Designing a minibinder against glutamyl-tRNA(Gln) amidotransferase subunit E

A lone phenylalanine stood out among the mostly polar and charged side chains of this helical site. The target was glutamyl-tRNA(Gln) amidotransferase subunit E from Acidaminococcaceae, or possibly one domain of it, and the binder was a 68-residue minibinder.

Target sequence: MSIKDLLTADMKQAMRDRESGKLALGVIRMARSNIRNIEIDDKKDLSDDEVMAVLMKEVKMRQDSIEEFKKAGRVELVEQNEKEIAVLQKYLPQQLSDEELKALVQEAVTECGATSQKDMGKVMPLVIGKTKGRADGKRINMLVREILK

Starting binder sequence: SEYERLAELAKYAKKNIKNIDSPTAEKLLNKVEYYLRNAEDADPETKKRFVKKAEALFKKLEKEIAAQ

This is the structural model for those sequences.
């Protein structure tokens, strides 16, 4: 069963849940609309990996909003967006915490003997392999650069 | 208010999008609606920023609709 099939089934369930499904329904509808837009534009069916990339972008948009609301002390808006992220994360692998990712980066640096940012080409493939899709490449790159100064 | 103006324009644009087949327009409208929904009850400074983001996206939406 593809992620697209799961999204469709969960949308139908959220509709049956009436008021308690309202938040999930809104999130799933937006995700399905964005997936459909890309499929029409590119004239292709998106794979599960490509669908996950779309969902990750929707997670990031909400994470950015949460940072704004945290600065403003708007707890209710933070909580609502956190609930929306939780709906999307059902379809995504569990992401590594910063502490977990930093540990994997340090392990990779030690394994290849990296000492400076000139060694990025040695380190990046090892870290990407160790994370197994549980951290995006931009995040990995930033931490590797920070550790290798 | 600028929020209320954009919210009404977005409702009108949503009706117009049903008459065109543009995936780009639908994507832009979804983003406009997200920022407006989160702006509705936001603090004044965040509301201002989200309304500004929604306005920039809405201008792109208008261009896309006009190109149809």
């Amino acid at each position: 069963m593809s992620i697209k099939d799961l999204l469709t089934a969960d949308m139908k369930q959220a509709m049956r849940d009436r008021e308690s499904g309202k938040l999930a329904l809104g999130v799933i509808r937006m995700a399905r609309s964005n997936i459909r837009n890309i499929e029409i534009d590119d004239k292709k069916d998106l794979s599960d990996d490509e669908v996950m990339a779309v969902l990750m972008k929707e997670v990031k948009m909400r994470q950015d909003s949460i940072e704004e609301f945290k600065k403003a002390g708007r707890v209710e808006l933070v909580e609502q967006n956190e609930k929306e992220i939780a709906v999307l994360q059902k379809y995504l692998p569990q992401q590594l915490s910063d502490e977990e990712l930093k540990a994997l980066v340090q392990e990779a640096v030690t394994e290849c003997g990296a000492t400076s940012q000139k060694d990025m080409g040695k380190v990046m493939p090892l870290v990407i392999g160790k994370t197994k899709g549980r951290a995006d490449g931009k995040r990995i790159n930033m931490l590797v650069r920070e550790i290798l100064k | 208010s600028e929020y209320e103006r954009l919210a009404e324009l977005a409702k009108y644009a949503k009706k117009n999008i049903k008459n065109i087949d543009s995936p780009t327009a639908e994507k832009l409208l979804n983003k406009v609606e997200y920022y407006l929904r989160n702006a509705e009850d936001a603090d004044p400074e965040t509301k201002k920023r989200f309304v500004k983001k929604a306005e920039a996206l809405f201008k792109k939406l208008e261009k896309e609709i006009a190109a149809q």

At the outset, the binder's second helix ran from target I40 and N37, past M30 and M61, to R74. The following loop and third helix met the target around that phenylalanine, F69. Every structure and effect on binding described here came from computation, not from experiment.

1. Predicted affinity for the candidate with P to K at position 23 and E to R at position 26 went down. In the binder's second helix, P23 had rested against target N37 and I40, and E26 had hydrogen-bonded to target S33. The candidate could not be placed reliably. Added positive charge near target R36 may have been unfavorable, but neither substitution could be blamed alone. The starting design remained the current lead.

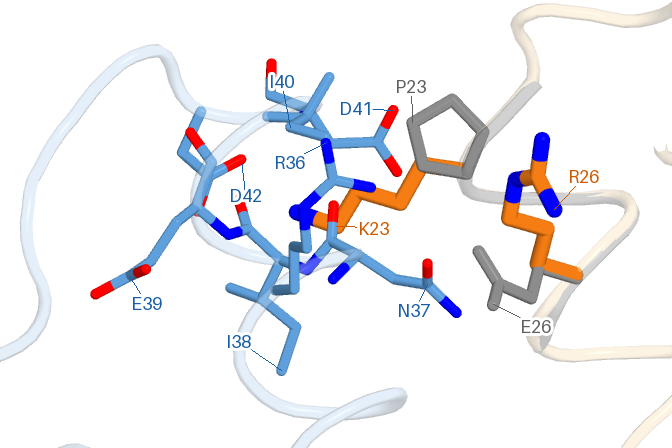
P to K at position 23 and E to R at position 26, overlaid on the earlier pose near target R36, N37 and I40, with old side chains gray, new ones orange and target residues blue. Throughout, dashed lines are the polar contacts of just the one model drawn; the text follows the consensus of the predictions, so the two can differ.

2. Following A to I at position 42, the target was predicted to be bound less well than by the current lead. This binder loop alanine had only grazed target F69, R74 and L77. A branched isoleucine may have needed more room than was available, although no dependable model of the complex emerged to show it.

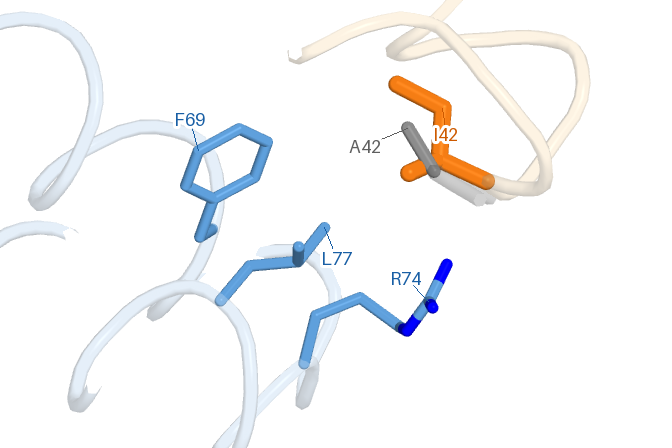
A to I at position 42, beside target F69, R74 and L77.

3. With D to A at position 43, modelled binding to the target went down. The binder's loop aspartate had lain against target A72, and without it the binding arrangement was uncertain. Aspartate often stabilizes the start of a helix, so the cost could have involved local shape as well as contact.

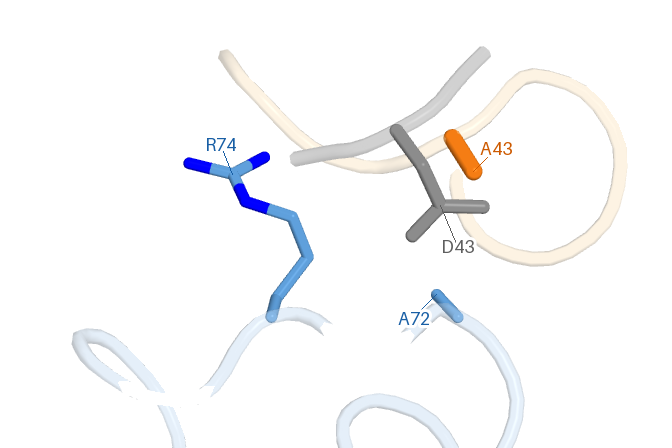
D to A at position 43, near target A72 and R74.

4. Predicted affinity for the candidate with D to G at position 41 fell. Binder D41, at the end of the second helix, had formed a backbone hydrogen bond with target R74. Glycine could in principle keep such a bond, but its flexibility may have loosened the helix end. The candidate had no trustworthy placement.

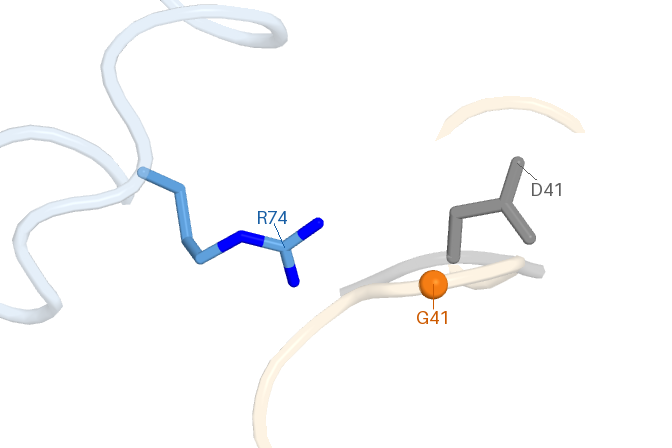
D to G at position 41, with target R74.

5. After P to Q at position 23, the target was expected to be held more weakly than by the current lead. No reliable arrangement replaced the proline's contacts with target N37 and I40. A longer, polar side chain may have fitted poorly at the start of the binder's second helix.

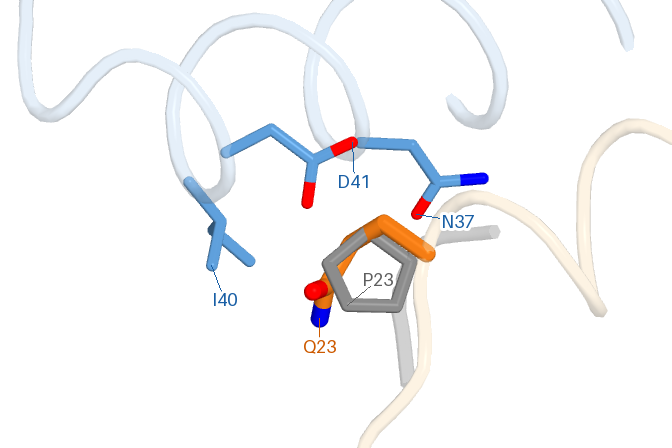
P to Q at position 23, near target N37, I40 and D41.

6. Changing N to Y at position 30 lowered computed binding. Binder N30, midway along the second helix, had touched target M30 and hydrogen-bonded to target S33. Tyrosine was perhaps too bulky for this space between helices, though the complex was too uncertain to confirm that.

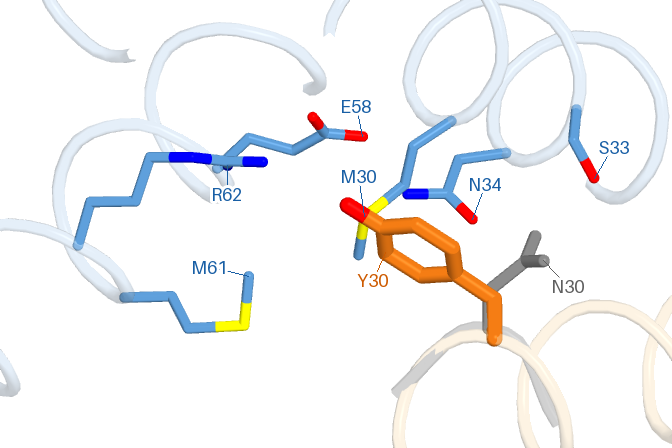
N to Y at position 30, overlaid on the earlier pose near target M30, S33, M61 and R62.

7. Predicted affinity for the candidate with E to D at position 26 declined. Aspartate kept the charge but was one carbon shorter than the glutamate that had reached target S33. Lost reach was a plausible cause, but the new contacts could not be established. The starting design was still the current lead.

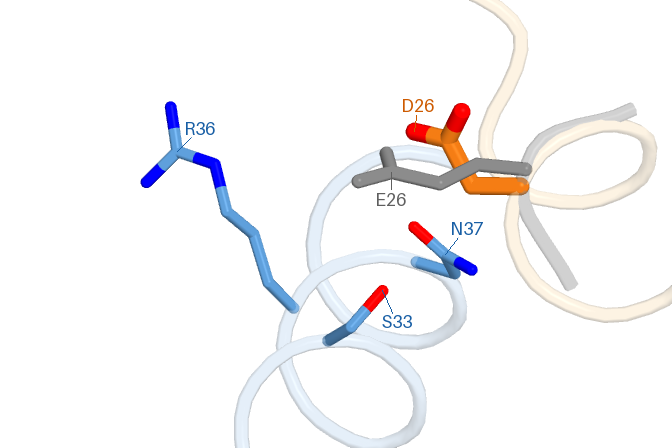
E to D at position 26, beside target S33, R36 and N37.

8. Following K to F at position 27, the target was predicted to be bound far better than by the current lead. The lysine had leaned on target N37, whereas the phenylalanine settled against target M30, S33 and N34. Binder T24 picked up contact with target N37, and binder E26 lost its hydrogen bond to target S33. Covering the methionine and its neighbors with a nonpolar ring probably outweighed that loss. This candidate became the current lead.

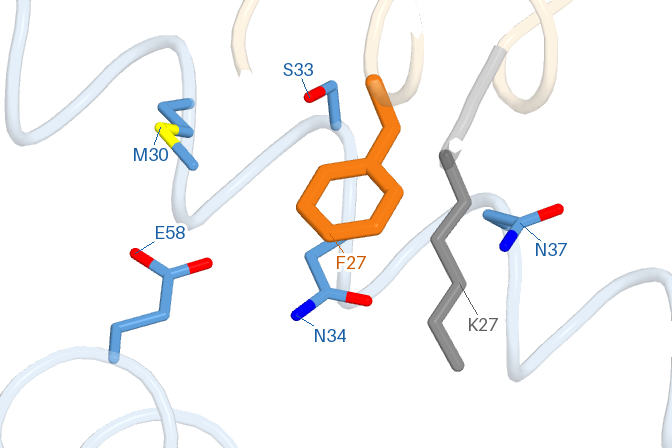
K to F at position 27, among target M30, S33, N34 and N37.

9. With N to L at position 30, modelled binding went up. The leucine kept the contact with target M30 and gave up the asparagine's hydrogen bond to target S33. One helical turn from binder F27, it likely extended the same nonpolar patch without the bulk of the tyrosine tried earlier. The substitution was carried forward.

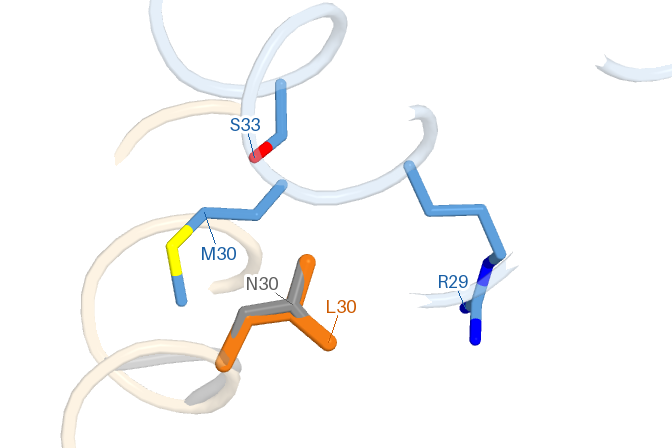
N to L at position 30, beside target R29, M30 and S33.

10. Predicted affinity for the candidate with N to D at position 38 and F to L at position 50 dropped sharply. Both original binder residues had touched target F69, with N38 also hydrogen-bonding to target N81 and F50 meeting target S65. No credible arrangement was found for the pair. A charge beside the target's ring, a smaller partner for that ring, or both could have been responsible.

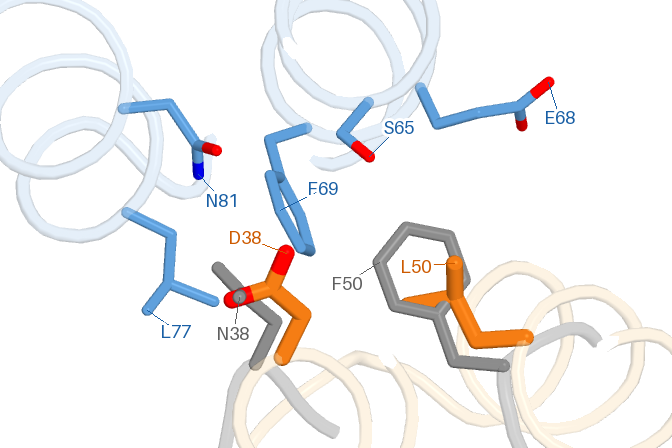
N to D at position 38 and F to L at position 50, near target S65, F69 and N81.

11. After D to E at position 43, the target was expected to be bound less tightly than by the current lead. The aspartate had sat against target A72, while the longer glutamate only brushed target A72 and R74. Binder E26 regained its hydrogen bond to target S33, without rescuing the result. Together with the earlier alanine, this suggested that the loop needed aspartate's particular shape, and that charge alone was insufficient.

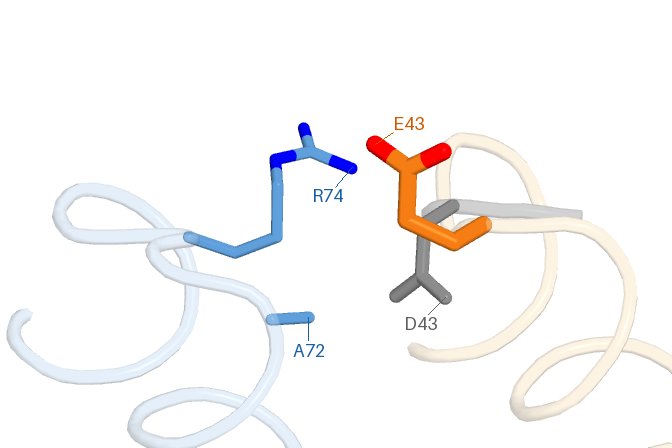
D to E at position 43, near target A72 and R74.

12. Changing F to H at position 50 greatly reduced computed binding. From the binder's third helix, histidine hydrogen-bonded to target E68 but lacked the phenylalanine's contacts with target S65 and F69. Binder Y34 gained contact with target N81, yet binder N38 lost its hydrogen bond there, and binder K31 and D43 parted from target M30 and A72, respectively. A smaller, polar ring apparently could not replace the aromatic packing.

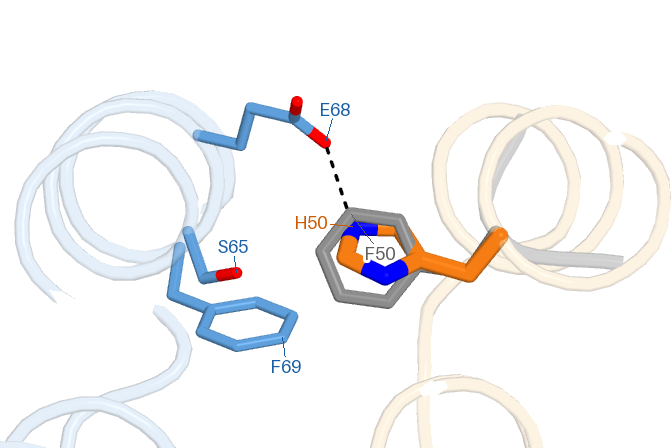
F to H at position 50, beside target S65, E68 and F69.

13. Predicted affinity for the candidate with T to K at position 24 and D to K at position 41 rose. Binder K24 still touched target N37, though without a hydrogen bond that the threonine had been making. Binder K41 kept the backbone bond with target R74, formed a salt bridge with target E76 and lay along target L77. Binder Y34 also gained packing against target N81. The charge reversal near target E76 looked the likelier cause, but neither substitution was tested alone. Both entered the current lead.

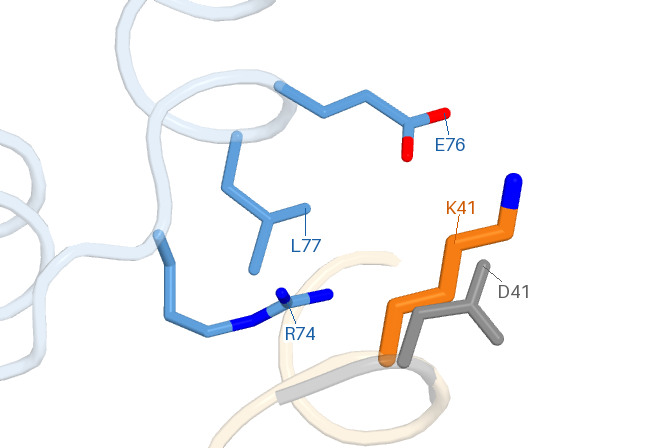
D to K at position 41, with target R74, E76 and L77.

14. Following K to F at position 31 and T to K at position 46, the target was predicted to be bound far worse than by the current lead. Binder K31 had contacted target M30, and binder T46, in the third helix, had fitted against target E68 and F69. Either replacement might have crowded the interface, but with no reliable placement the cause stayed unresolved.

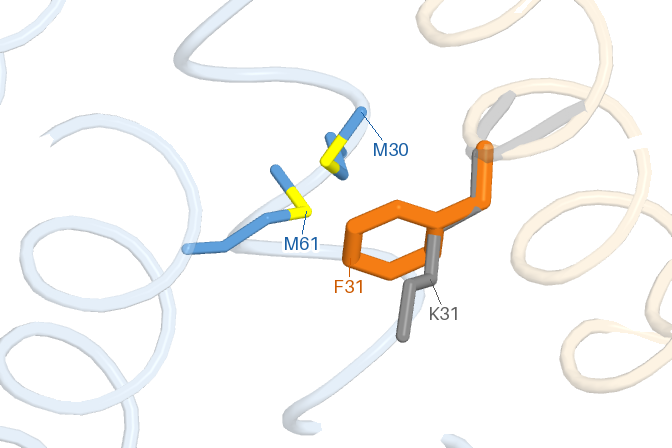
K to F at position 31, overlaid on the earlier pose near target M30 and M61.

15. With F to M at position 27 and K to R at position 31, modelled binding went down. Binder M27 still met target S33 and N34, and salt bridges appeared from binder R31 to target E58 and from binder E26 to target R36. However, both substituted positions lost contact with target M30. The added charge pairs seemingly did not repay uncovering that methionine.

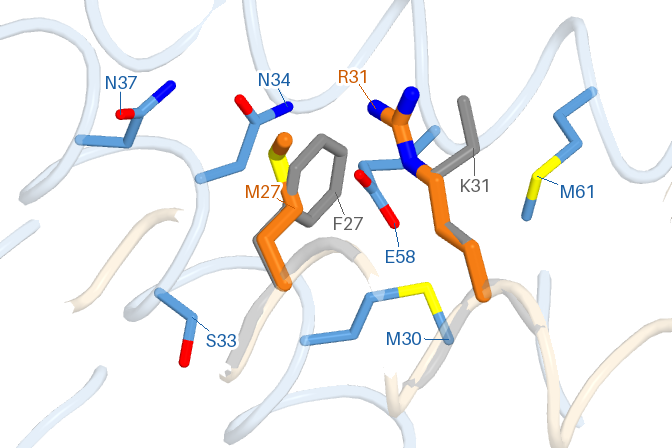
F to M at position 27 and K to R at position 31, near target M30, S33, N34 and E58.

16. Predicted affinity for the candidate with Y to F at position 34 and K to N at position 41 fell steeply. Binder F34 stayed against target M61 and R62 but, lacking a hydroxyl, lost the hydrogen bonds to target S65 and N81. Binder N41 retained only the backbone bond with target R74, giving up target E76 and L77. Elsewhere, binder F50 gained contact with target E68, while binder L30 and D43 left target R29 and A72. Lost polar interactions at either substituted position could have driven the decline.

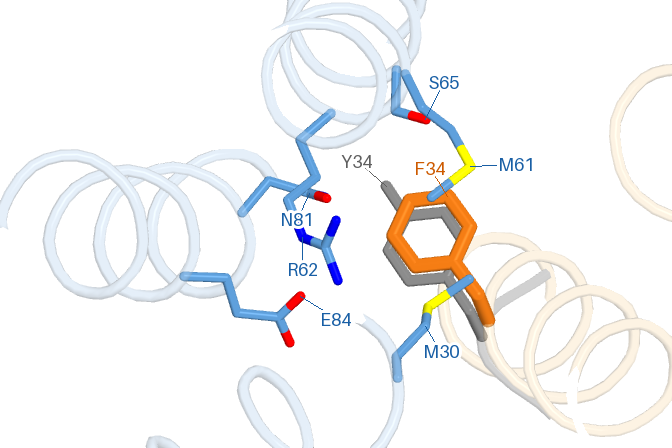
Y to F at position 34, among target M61, R62, S65 and N81.

17. After F to L at position 50 on its own, the target was expected to be held much more weakly than by the current lead. Leucine reached target F69 but not S65, and binder D43 lost contact with target A72. As histidine had also fared badly, the position appeared to need both size and nonpolar character. This substitution might therefore have accounted for the loss in candidate 10, leaving the effect of aspartate at position 38 unknown.

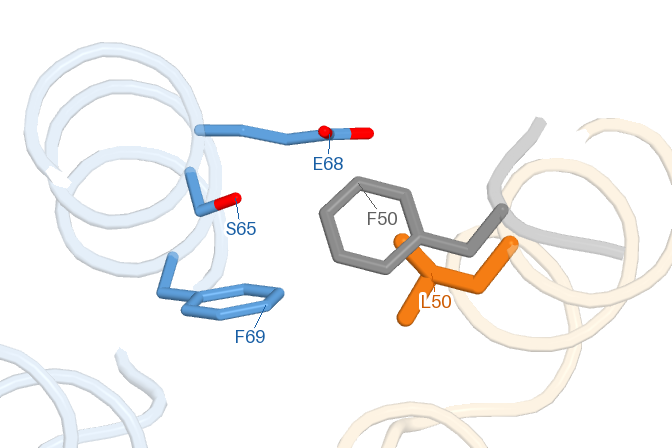
F to L at position 50, beside target S65, E68 and F69.

18. Changing P to A at position 23 left computed binding about the same. Alanine kept the contacts with target R36 and N37 but not I40, and binder K31 shifted from target M30 to M61. The proline ring thus seemed dispensable here when the replacement was small, unlike the glutamine tried in the starting design. The current lead kept its proline.

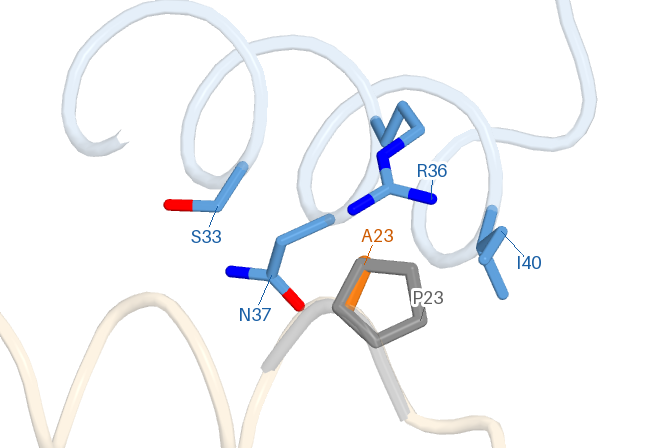
P to A at position 23, near target R36, N37 and I40.

19. Predicted affinity for the candidate with E to L at position 26 and F to N at position 27 went down. Binder L26 touched target S33 but could not keep the glutamate's salt bridge with target R29. Binder N27 remained against target S33 and N34 and hydrogen-bonded to target S33 and the backbone of target M30, yet lost the ring's packing on that methionine. Either loss may have outweighed the new bonds, and neither substitution was kept.

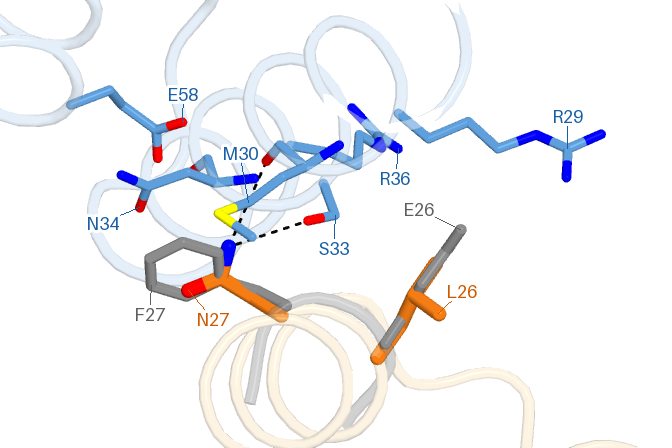
E to L at position 26 and F to N at position 27, near target R29, M30, S33 and N34.

The best design overall was candidate 13, which carried K to F at position 27, N to L at position 30, T to K at position 24 and D to K at position 41. Its interface was modelled with confidence, and its predicted binding was far better than that of the starting design.

Final binder sequence: SEYERLAELAKYAKKNIKNIDSPKAEFLLLKVEYYLRNAEKADPETKKRFVKKAEALFKKLEKEIAAQ

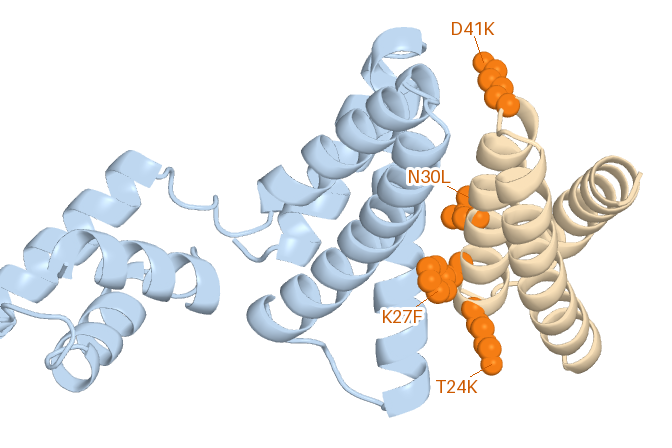
The whole final complex, with the target pale blue, the binder pale orange and side chains that differ from the start as orange spheres.

Taken together, the predictions favored nonpolar cover for target M30 and F69. For the methionine, that meant phenylalanine at binder position 27, supported by leucine at 30. For target F69 and neighboring S65, it meant phenylalanine at binder position 50. The predictions also preferred a compact residue at binder position 23, glutamate at 26 and aspartate at 43. Paired substitutions gave less certain support to tyrosine at 34, with its hydroxyl bonded to target S65 and N81, and to lysine at 41, facing target E76.

The choices disfavored in the binder were leucine or histidine at 50, tyrosine at 30, glycine at 41, isoleucine at 42 and long polar side chains at 23. More generally, new hydrogen bonds or salt bridges did not improve predicted binding when they came at the expense of packing against target M30 or F69.